Client: My target is a transferase from Alphaproteobacteria: MGENSVILEECTVQPYARLGVGTILWSKVHIGHHAQVGDFCFFASFCGIAGNARVGDCTFFGGQSGLVDNLGVGSNCIVGAGTILTENVPDGALAVSRGVRIVPNGARRFARTLLG

My starting design is a 65-residue minibinder: MRIYYFLRVRDKDGEIYDFDDEAEVSSGDPRLVERIASLMGEQLREMLKNNPDIVSIDLEIEAYD

Structure prediction before any mutation:
């Protein structure tokens, strides 16, 4: 665990994860096994960094954002709240989710069409 | 004790990105709030220095019972 880091309550840091100097985990953050997180990062509440994922230095994760297994986010990035990253993100990037698609009754139609 | 932060990032195109969050912590130690502010300040200063698309960052941190 990195020197001068702050970990607020109800966080999980799984085995072999590394956190750099000065990195802050807000409440209820999950850092997966073997994840490598750099220095001076900030993870807002309910962020999830999956196993073997990598995060550079000075990167900010907004609340309820996440990074999928084995992917990387660079240094000096900002990840928007509620954004789940399913691809690598280069240094200095702003990664945000733009809205949500709402399909009324879509769950019923989706289940019948695709799973059934 | 509850700790709240508000962060506003402005980019070169005039877009504004706001973030805020609150945590309940069992500690009432004011040094925790000061440490969080110091660490976030370091992060944000470095981000401004190394990210040419960010024009300004505003940070507010509050703690209350």
């Amino acid at each position: 665990m990195g020197e001068n880091s702050v970990i607020l309550e109800e966080c999980t840091v799984q085995p072999y994860a590394r956190l750099g100097v000065g990195t802050i985990l807000w409440s209820k953050v999950h850092i997966g096994h073997h994840a490598q997180v750099g220095d001076f990062c900030f993870f807002a509440s309910f962020c999830g960094i999956a196993g073997n994922a990598r995060v550079g230095d000075c990167t900010f994760f907004g609340g309820q954002s996440g990074l999928v297994d084995n992917l990387g986010v660079g240094s000096n990035c900002i990840v928007g709240a509620g954004t789940i990253l399913t691809e690598n993100v280069p240094d200095g990037a702003l990664a945000v989710s733009r809205g949500v698609r709402i399909v009324p009754n879509g769950a019923r139609r989706f289940a019948r069409t695709l799973l059934g | 004790m509850r700790i709240y932060y508000f962060l506003r990032v402005r980019d070169k195109d005039g877009e504004i990105y706001d973030f805020d969050d609150e945590a309940e912590v069992s500690s009432g130690d004011p040094r925790l709030v000061e440490r969080i502010a110091s660490l976030m300040g370091e992060q944000l200063r470095e981000m401004l220095k190394n990210n040419p698309d960010i024009v300004s960052i505003d940070l507010e941190i509050e703690a209350y019972d």

How does it sit on the target?

Consultant: The structures and outcomes here are all model predictions, so experiments might tell a different story. The binder lays two strands and a helix across a largely hydrophobic face. From the strands, Ile3, Tyr5 and Ala23 meet target Trp26, Leu7 and Phe19 meet target Phe60, and Asp21 hydrogen bonds to target Ser45. The helix runs past target Val6, Phe40, Phe42, Cys58 and Ile78. Just beyond it, binder Asn51 bonds to the backbone of target Asn76 and Gly92.

Client: What does E46N do?

Consultant: It is predicted to leave the stability of the complex about the same, so it is not kept. Glutamate and asparagine at this helix position both rest against target Cys58, suggesting that the contact needs no charge.

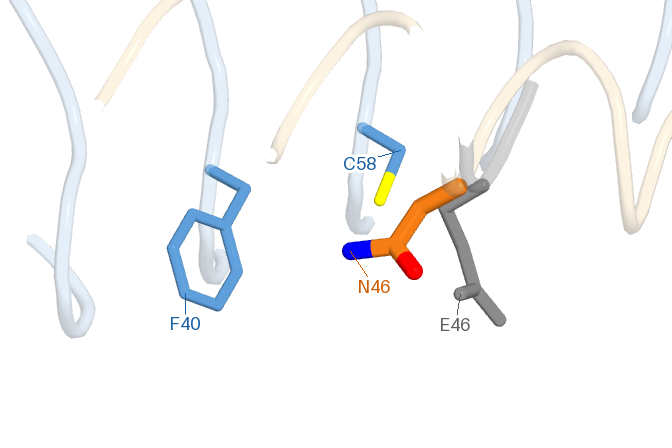
E46N beside target Phe40 and Cys58, with the old side chain gray, the new one orange and target residues blue. Here and below, any dashes link polar atoms that lie close in one sampled model; the discussion ignores those that don't recur across predictions.

Client: And M40F?

Consultant: This mutation is predicted to stabilize the complex and gives us a new working design. Binder Met40, on the helix, touches target Phe42, while phenylalanine reaches target Phe60 as well. The ring probably fills this aromatic patch more fully.

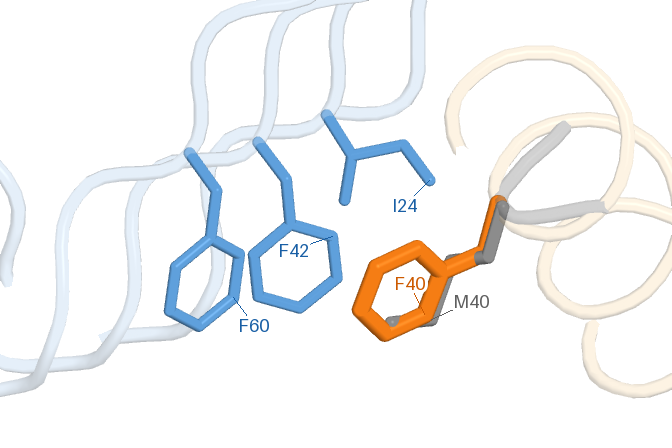
M40F with target Ile24, Phe42 and Phe60.

Client: What about D21S, on the second strand?

Consultant: It is predicted to destabilize the complex sharply. Aspartate packs against target Trp26 and bonds to both the side chain and backbone of target Ser45. Serine can bond to both residues, but gives up the packing and the Ser45 backbone bond. Binder Glu22 also loses its backbone bond to Trp26, so aspartate may help hold this strand in place. It stays.

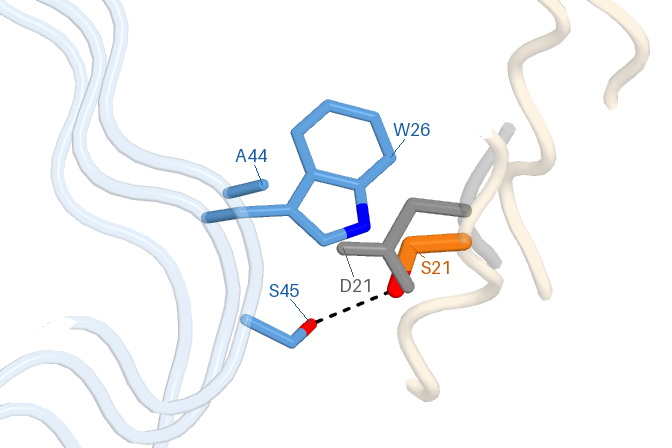
D21S with target Trp26, Ala44 and Ser45.

Client: How does F40Y fare?

Consultant: The prediction is a strongly destabilized complex, so phenylalanine remains. Tyrosine touches the same target residues, Phe42 and Phe60, though binder Glu22 loses its bond to target Trp26. The contacts hardly explain so large a drop, but the added hydroxyl may lack room or a partner.

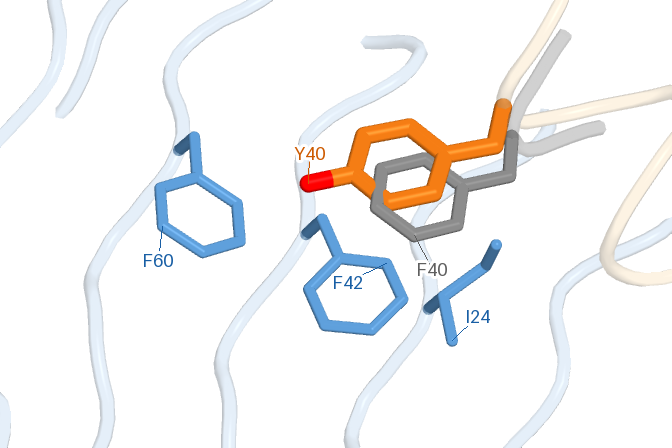
F40Y with target Ile24, Phe42 and Phe60.

Client: What happens with L7S?

Consultant: That is predicted to destabilize the complex greatly and is dropped. Leucine on the first strand lies against target Phe60, whereas serine makes no lasting contact. Binder Val9 also loses target Ile78. A small polar group probably leaves a gap in the hydrophobic packing.

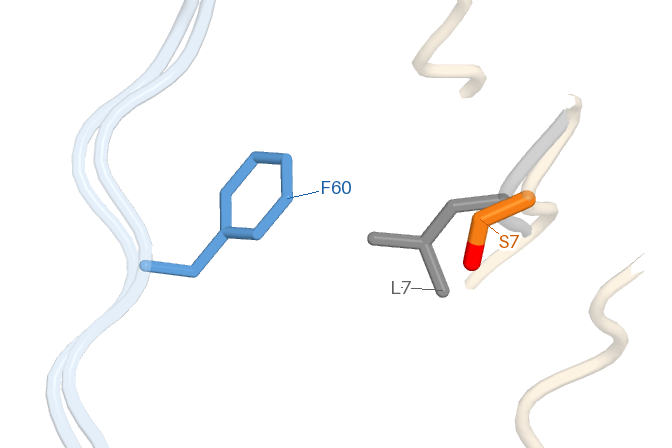
L7S with target Phe60.

Client: Suppose we combine E42I+Q43E on the helix.

Consultant: The pair is predicted to stabilize the complex, and it joins the working design. Ile42 keeps the contact with target Phe40, offering that ring a nonpolar neighbor. Binder Gln43 bonds to the backbone of target Phe40 and Thr59, while Glu43 bonds to that of Phe42 and Phe60 and adds packing against Phe42. Backbone NH groups are natural partners for a carboxylate, but either mutation could account for the gain.

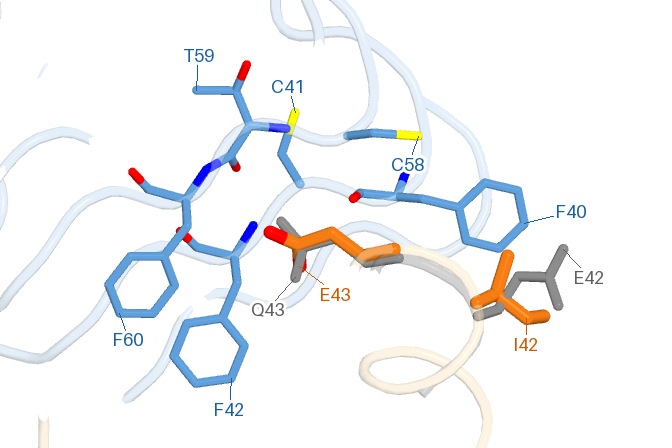
E42I+Q43E with target Phe40, Cys41, Phe42, Cys58, Thr59 and Phe60.

Client: What about D21G+F40R+N50Y?

Consultant: This variant is predicted to destabilize the complex severely and is discarded. No reliable binding arrangement emerges, so the new contacts are unknown. Glycine removes the side chain that bonds to target Ser45, and arginine brings charge to an aromatic patch. Binder Asn50 only grazes target Asn76 to begin with. The blame cannot be divided.

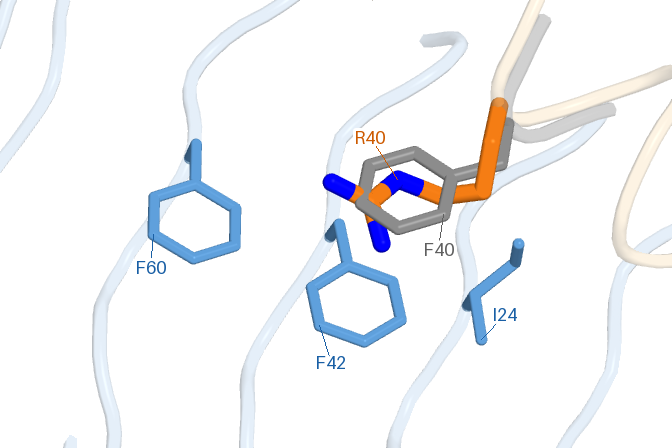
F40R with target Ile24, Phe42 and Phe60.

Client: And F19Y+I42E?

Consultant: Together they are predicted to destabilize the complex heavily, so neither is kept. Binder Tyr19 retains target Phe60, Ile78 and Gly80 but trades Gly62 for Ala81, while Glu42 still touches target Phe40. Both mutations add polarity against nonpolar surfaces, and either might be costly.

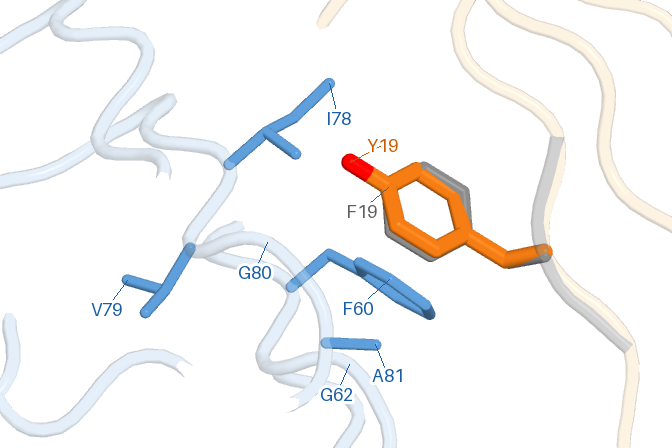
F19Y with target Phe60, Gly62, Ile78, Val79, Gly80 and Ala81.

Client: How about S26K+E43S+M47I?

Consultant: Predicted stability is essentially unchanged, and so is the working design. In the loop, Lys26 loses serine's hydrogen bonds to target Glu9. On the helix, Ser43 loses glutamate's backbone bonds, while Ile47 adds target Cys58 to methionine's contacts with Asn76 and Ile78. Gains may offset losses, or those bonds may matter less than they appear to.

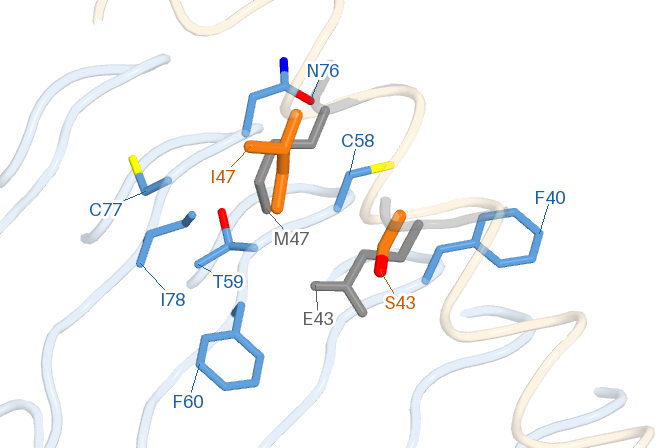
E43S and M47I with target Phe40, Cys58, Thr59, Phe60, Asn76, Cys77 and Ile78.

Client: What does I42V do by itself?

Consultant: It is predicted to make little difference to stability, so isoleucine stays. Valine still reaches target Phe40, and the extra carbon appears unnecessary.

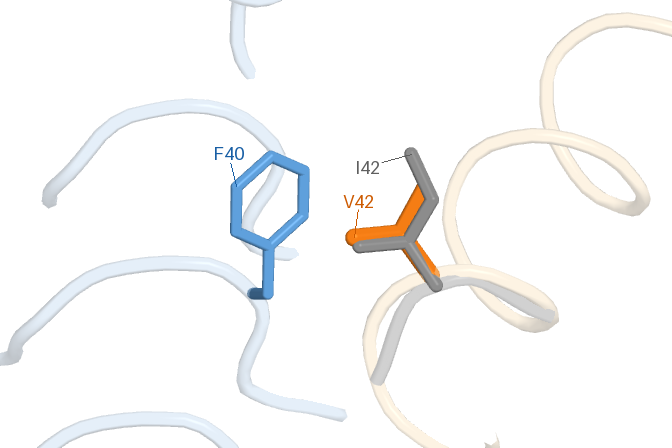
I42V with target Phe40.

Client: What if we reverse charges with E22K+E43K?

Consultant: A large destabilization is predicted, and the variant is set aside. Binder Lys22 keeps the bond to target Trp26, which uses its backbone. Lys43 still packs against the target but loses the bonds to the Phe42 and Phe60 backbone. Lysine cannot accept hydrogen bonds as glutamate does, and its charge may be unwelcome here, though position 22 could contribute too.

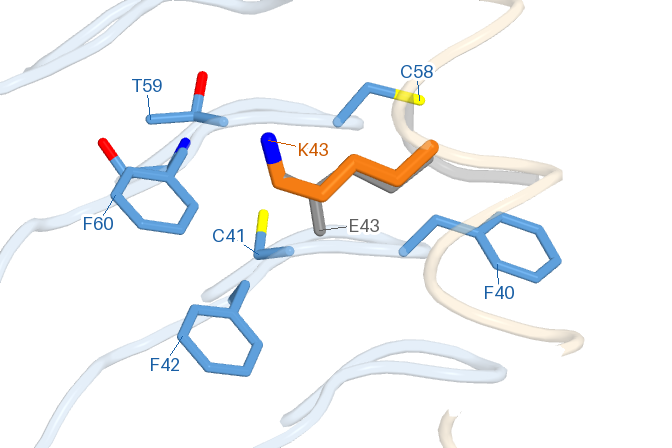
E43K with target Phe40, Cys41, Phe42, Cys58, Thr59 and Phe60.

Client: And L39V+E46V+N51D?

Consultant: These are predicted to destabilize the complex drastically, with no dependable placement of the binder, and are not adopted. Valine may fall short of target Gly22 and Ile24, which Leu39 covers, and both new valines are less suited to a helix. Aspartate lacks the amide that Asn51 can use to donate bonds to the target backbone. All are untested explanations.

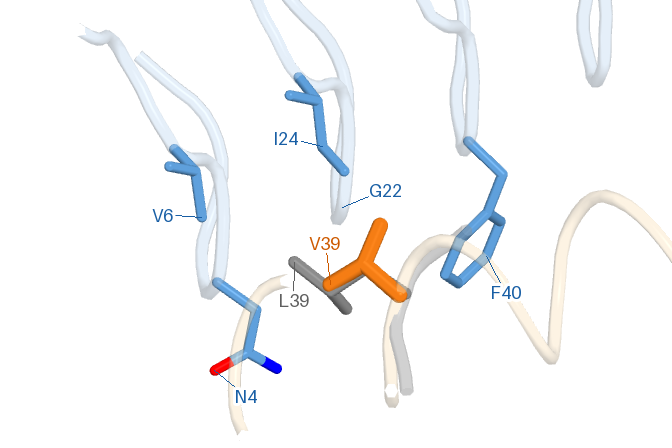
L39V with target Asn4, Val6, Gly22, Ile24 and Phe40.

Client: What comes of I3V+N51Y?

Consultant: The complex is predicted to be far less stable, and its arrangement is uncertain. Valine shortens a binder side chain that meets target Trp26, and tyrosine replaces the compact amide bonded to the backbone of target Asn76 and Gly92. Both variants that replace Asn51 fare badly, which hints at its importance without isolating it. The working design stands.

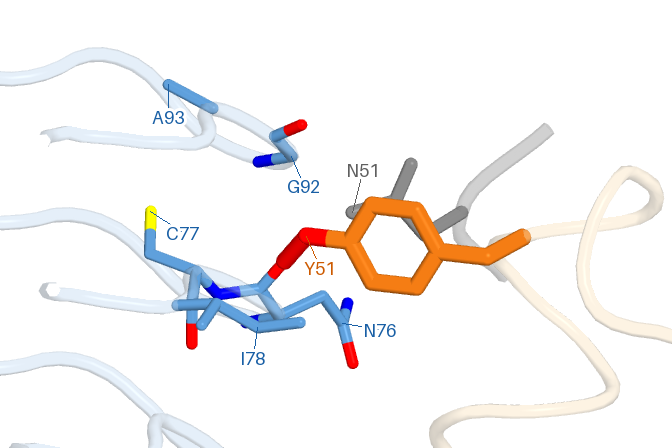
N51Y with target Asn76, Cys77, Ile78, Gly92 and Ala93.

Client: What about Y17W+M47I?

Consultant: Stability is predicted to hold about level, so neither is taken up here. On the second strand, Trp17 keeps tyrosine's contact with target Leu94 and also reaches Val96, while Ile47 again adds target Cys58. Touching more residues does not necessarily improve the fit.

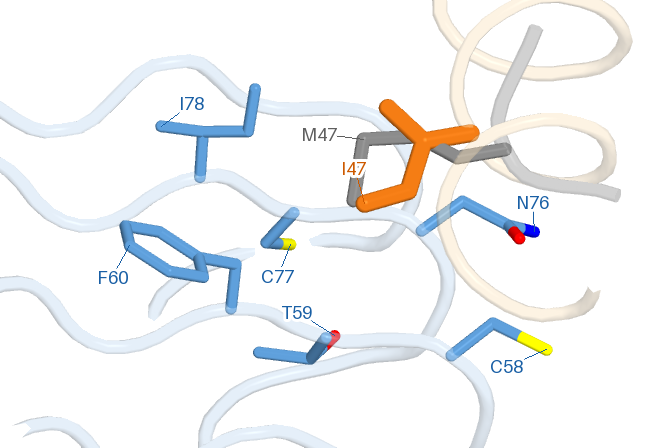
M47I with target Cys58, Thr59, Phe60, Asn76, Cys77 and Ile78.

Client: And E46D+N50S, near the end of the helix?

Consultant: This pair is predicted to destabilize the complex and is left out. Binder Asp46 keeps target Cys58 and gains a hydrogen bond to target Asn76, which Ser50, like asparagine, only brushes. The contacts do not explain the loss, though aspartate generally supports a helix less well than glutamate.

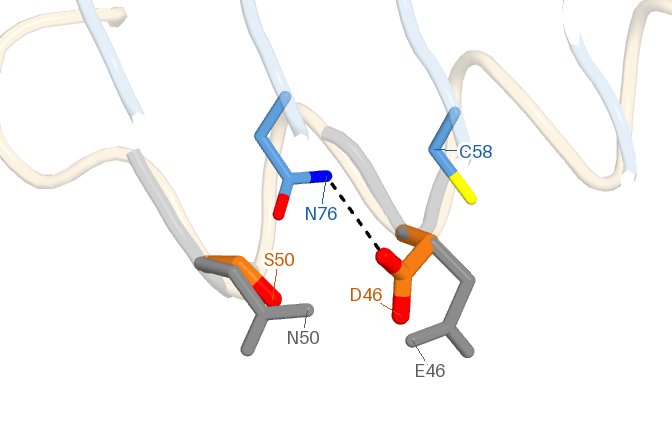
E46D+N50S with target Cys58 and Asn76.

Client: How does E24R+D53S turn out?

Consultant: It is predicted to neither stabilize nor destabilize the complex appreciably, and is not kept. Binder position 24 only skims target Glu9 with either charge, and loop position 53 swaps a glancing contact with target Gly92 for one with Leu94. These side chains seem too peripheral to matter much.

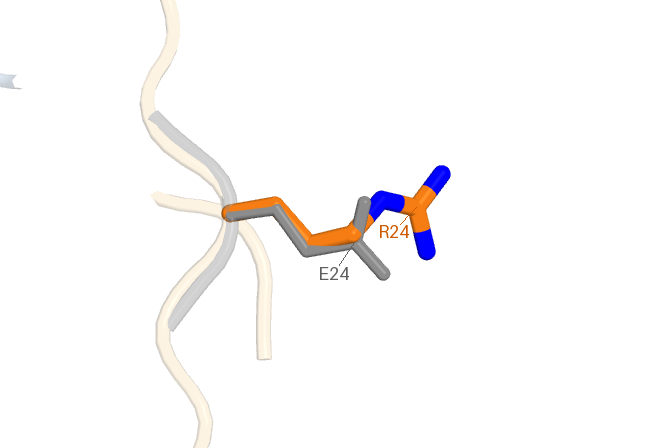
E24R, with no target residue close enough to be drawn.

Client: What about M47I+D53Q+D65N?

Consultant: The combination is predicted to stabilize the complex and becomes the working design. Ile47 adds target Cys58, and the longer, uncharged Gln53 settles against target Leu94, although binder Asn51 loses its bond to Gly92. Position 65 has no lasting target contact before or after. Better packing and less negative charge could both help. Earlier variants containing M47I were level, so it cannot take the credit alone.

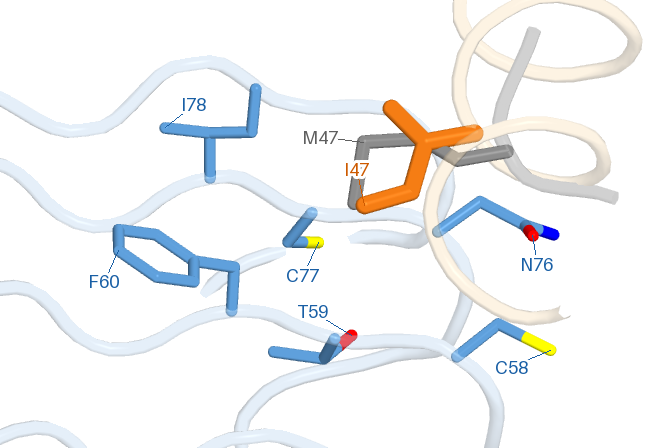
M47I with target Cys58, Thr59, Phe60, Asn76, Cys77 and Ile78.

Client: What does F40N do on that design?

Consultant: Predicted stability barely moves, and phenylalanine is retained. Asparagine keeps target Phe42 but loses Phe60, which binder Tyr5 now touches, perhaps compensating. So a ring is not essential in this setting, and tyrosine's earlier penalty may reflect its shape more than polarity alone.

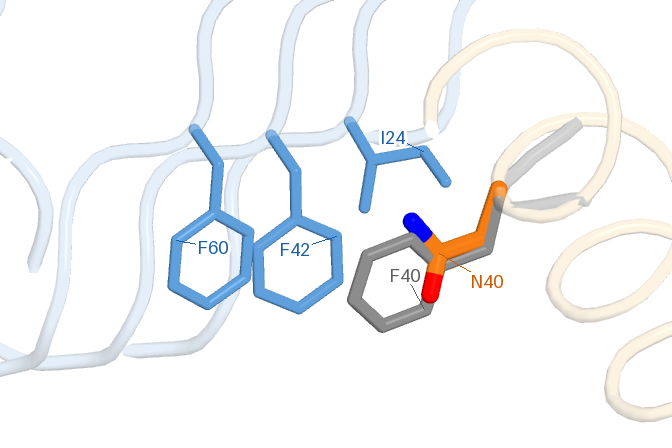
F40N with target Ile24, Phe42 and Phe60.

Client: And L39E+F40V+N50Y?

Consultant: They are predicted to destabilize the complex and are not carried forward. Binder Glu39 loses leucine's contact with target Ile24, Val40 loses target Phe60, and Tyr50 lies against target Asn76 as asparagine does. Since F40N tolerates losing Phe60, the charge at 39 is a plausible cause, but it is not isolated.

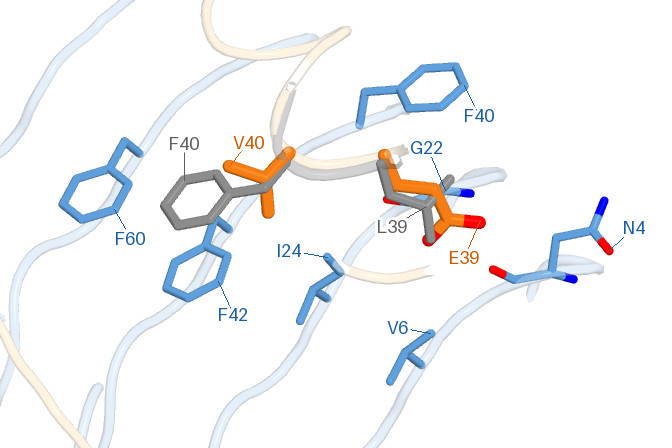
L39E and F40V with target Asn4, Val6, Gly22, Ile24, Phe40, Phe42 and Phe60.

Client: Which design is best overall?

Consultant: The one carrying M40F+E42I+Q43E+M47I+D53Q+D65N. Its interface is modelled with confidence, and its complex is predicted to be far more stable than the starting one. Its sequence is: MRIYYFLRVRDKDGEIYDFDDEAEVSSGDPRLVERIASLFGIELREILKNNPQIVSIDLEIEAYN

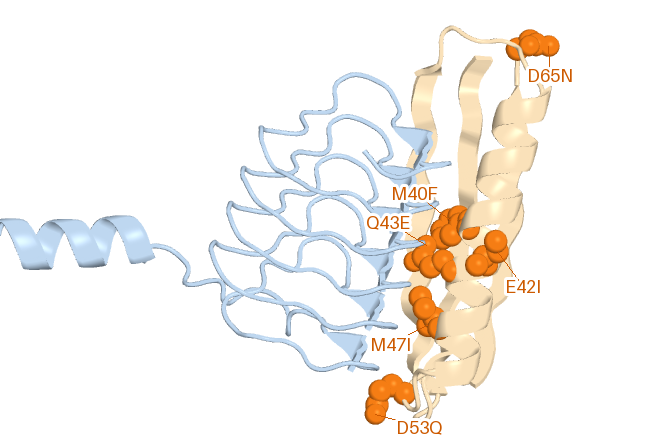
The whole final complex, with the target pale blue, the binder pale orange and side chains that differ from the start as orange spheres.

Client: So what does this target want from a binder?

Consultant: The predictions favor nonpolar cover over target Trp26, Phe42, Phe60 and Ile78, anchored by well-placed hydrogen bonds. Single mutations give the clearest evidence: keep binder Leu7 against Phe60 and Asp21 beside Trp26 and Ser45. At binder position 40, phenylalanine is preferred to methionine, and asparagine is tolerated in the final design. Isoleucine or valine serves at 42.

Combined mutations more tentatively favor Phe19 and Leu39 on hydrophobic patches, Glu43 and Asn51 bonding to the target backbone, and Ile47 with Gln53 packing around target Cys58, Ile78 and Leu94. Avoid serine at binder positions 7 and 21 and tyrosine at 40. Be wary of charge at 39 or 40, lysine at 43, a hydroxyl on the ring at 19, and replacing Asn51.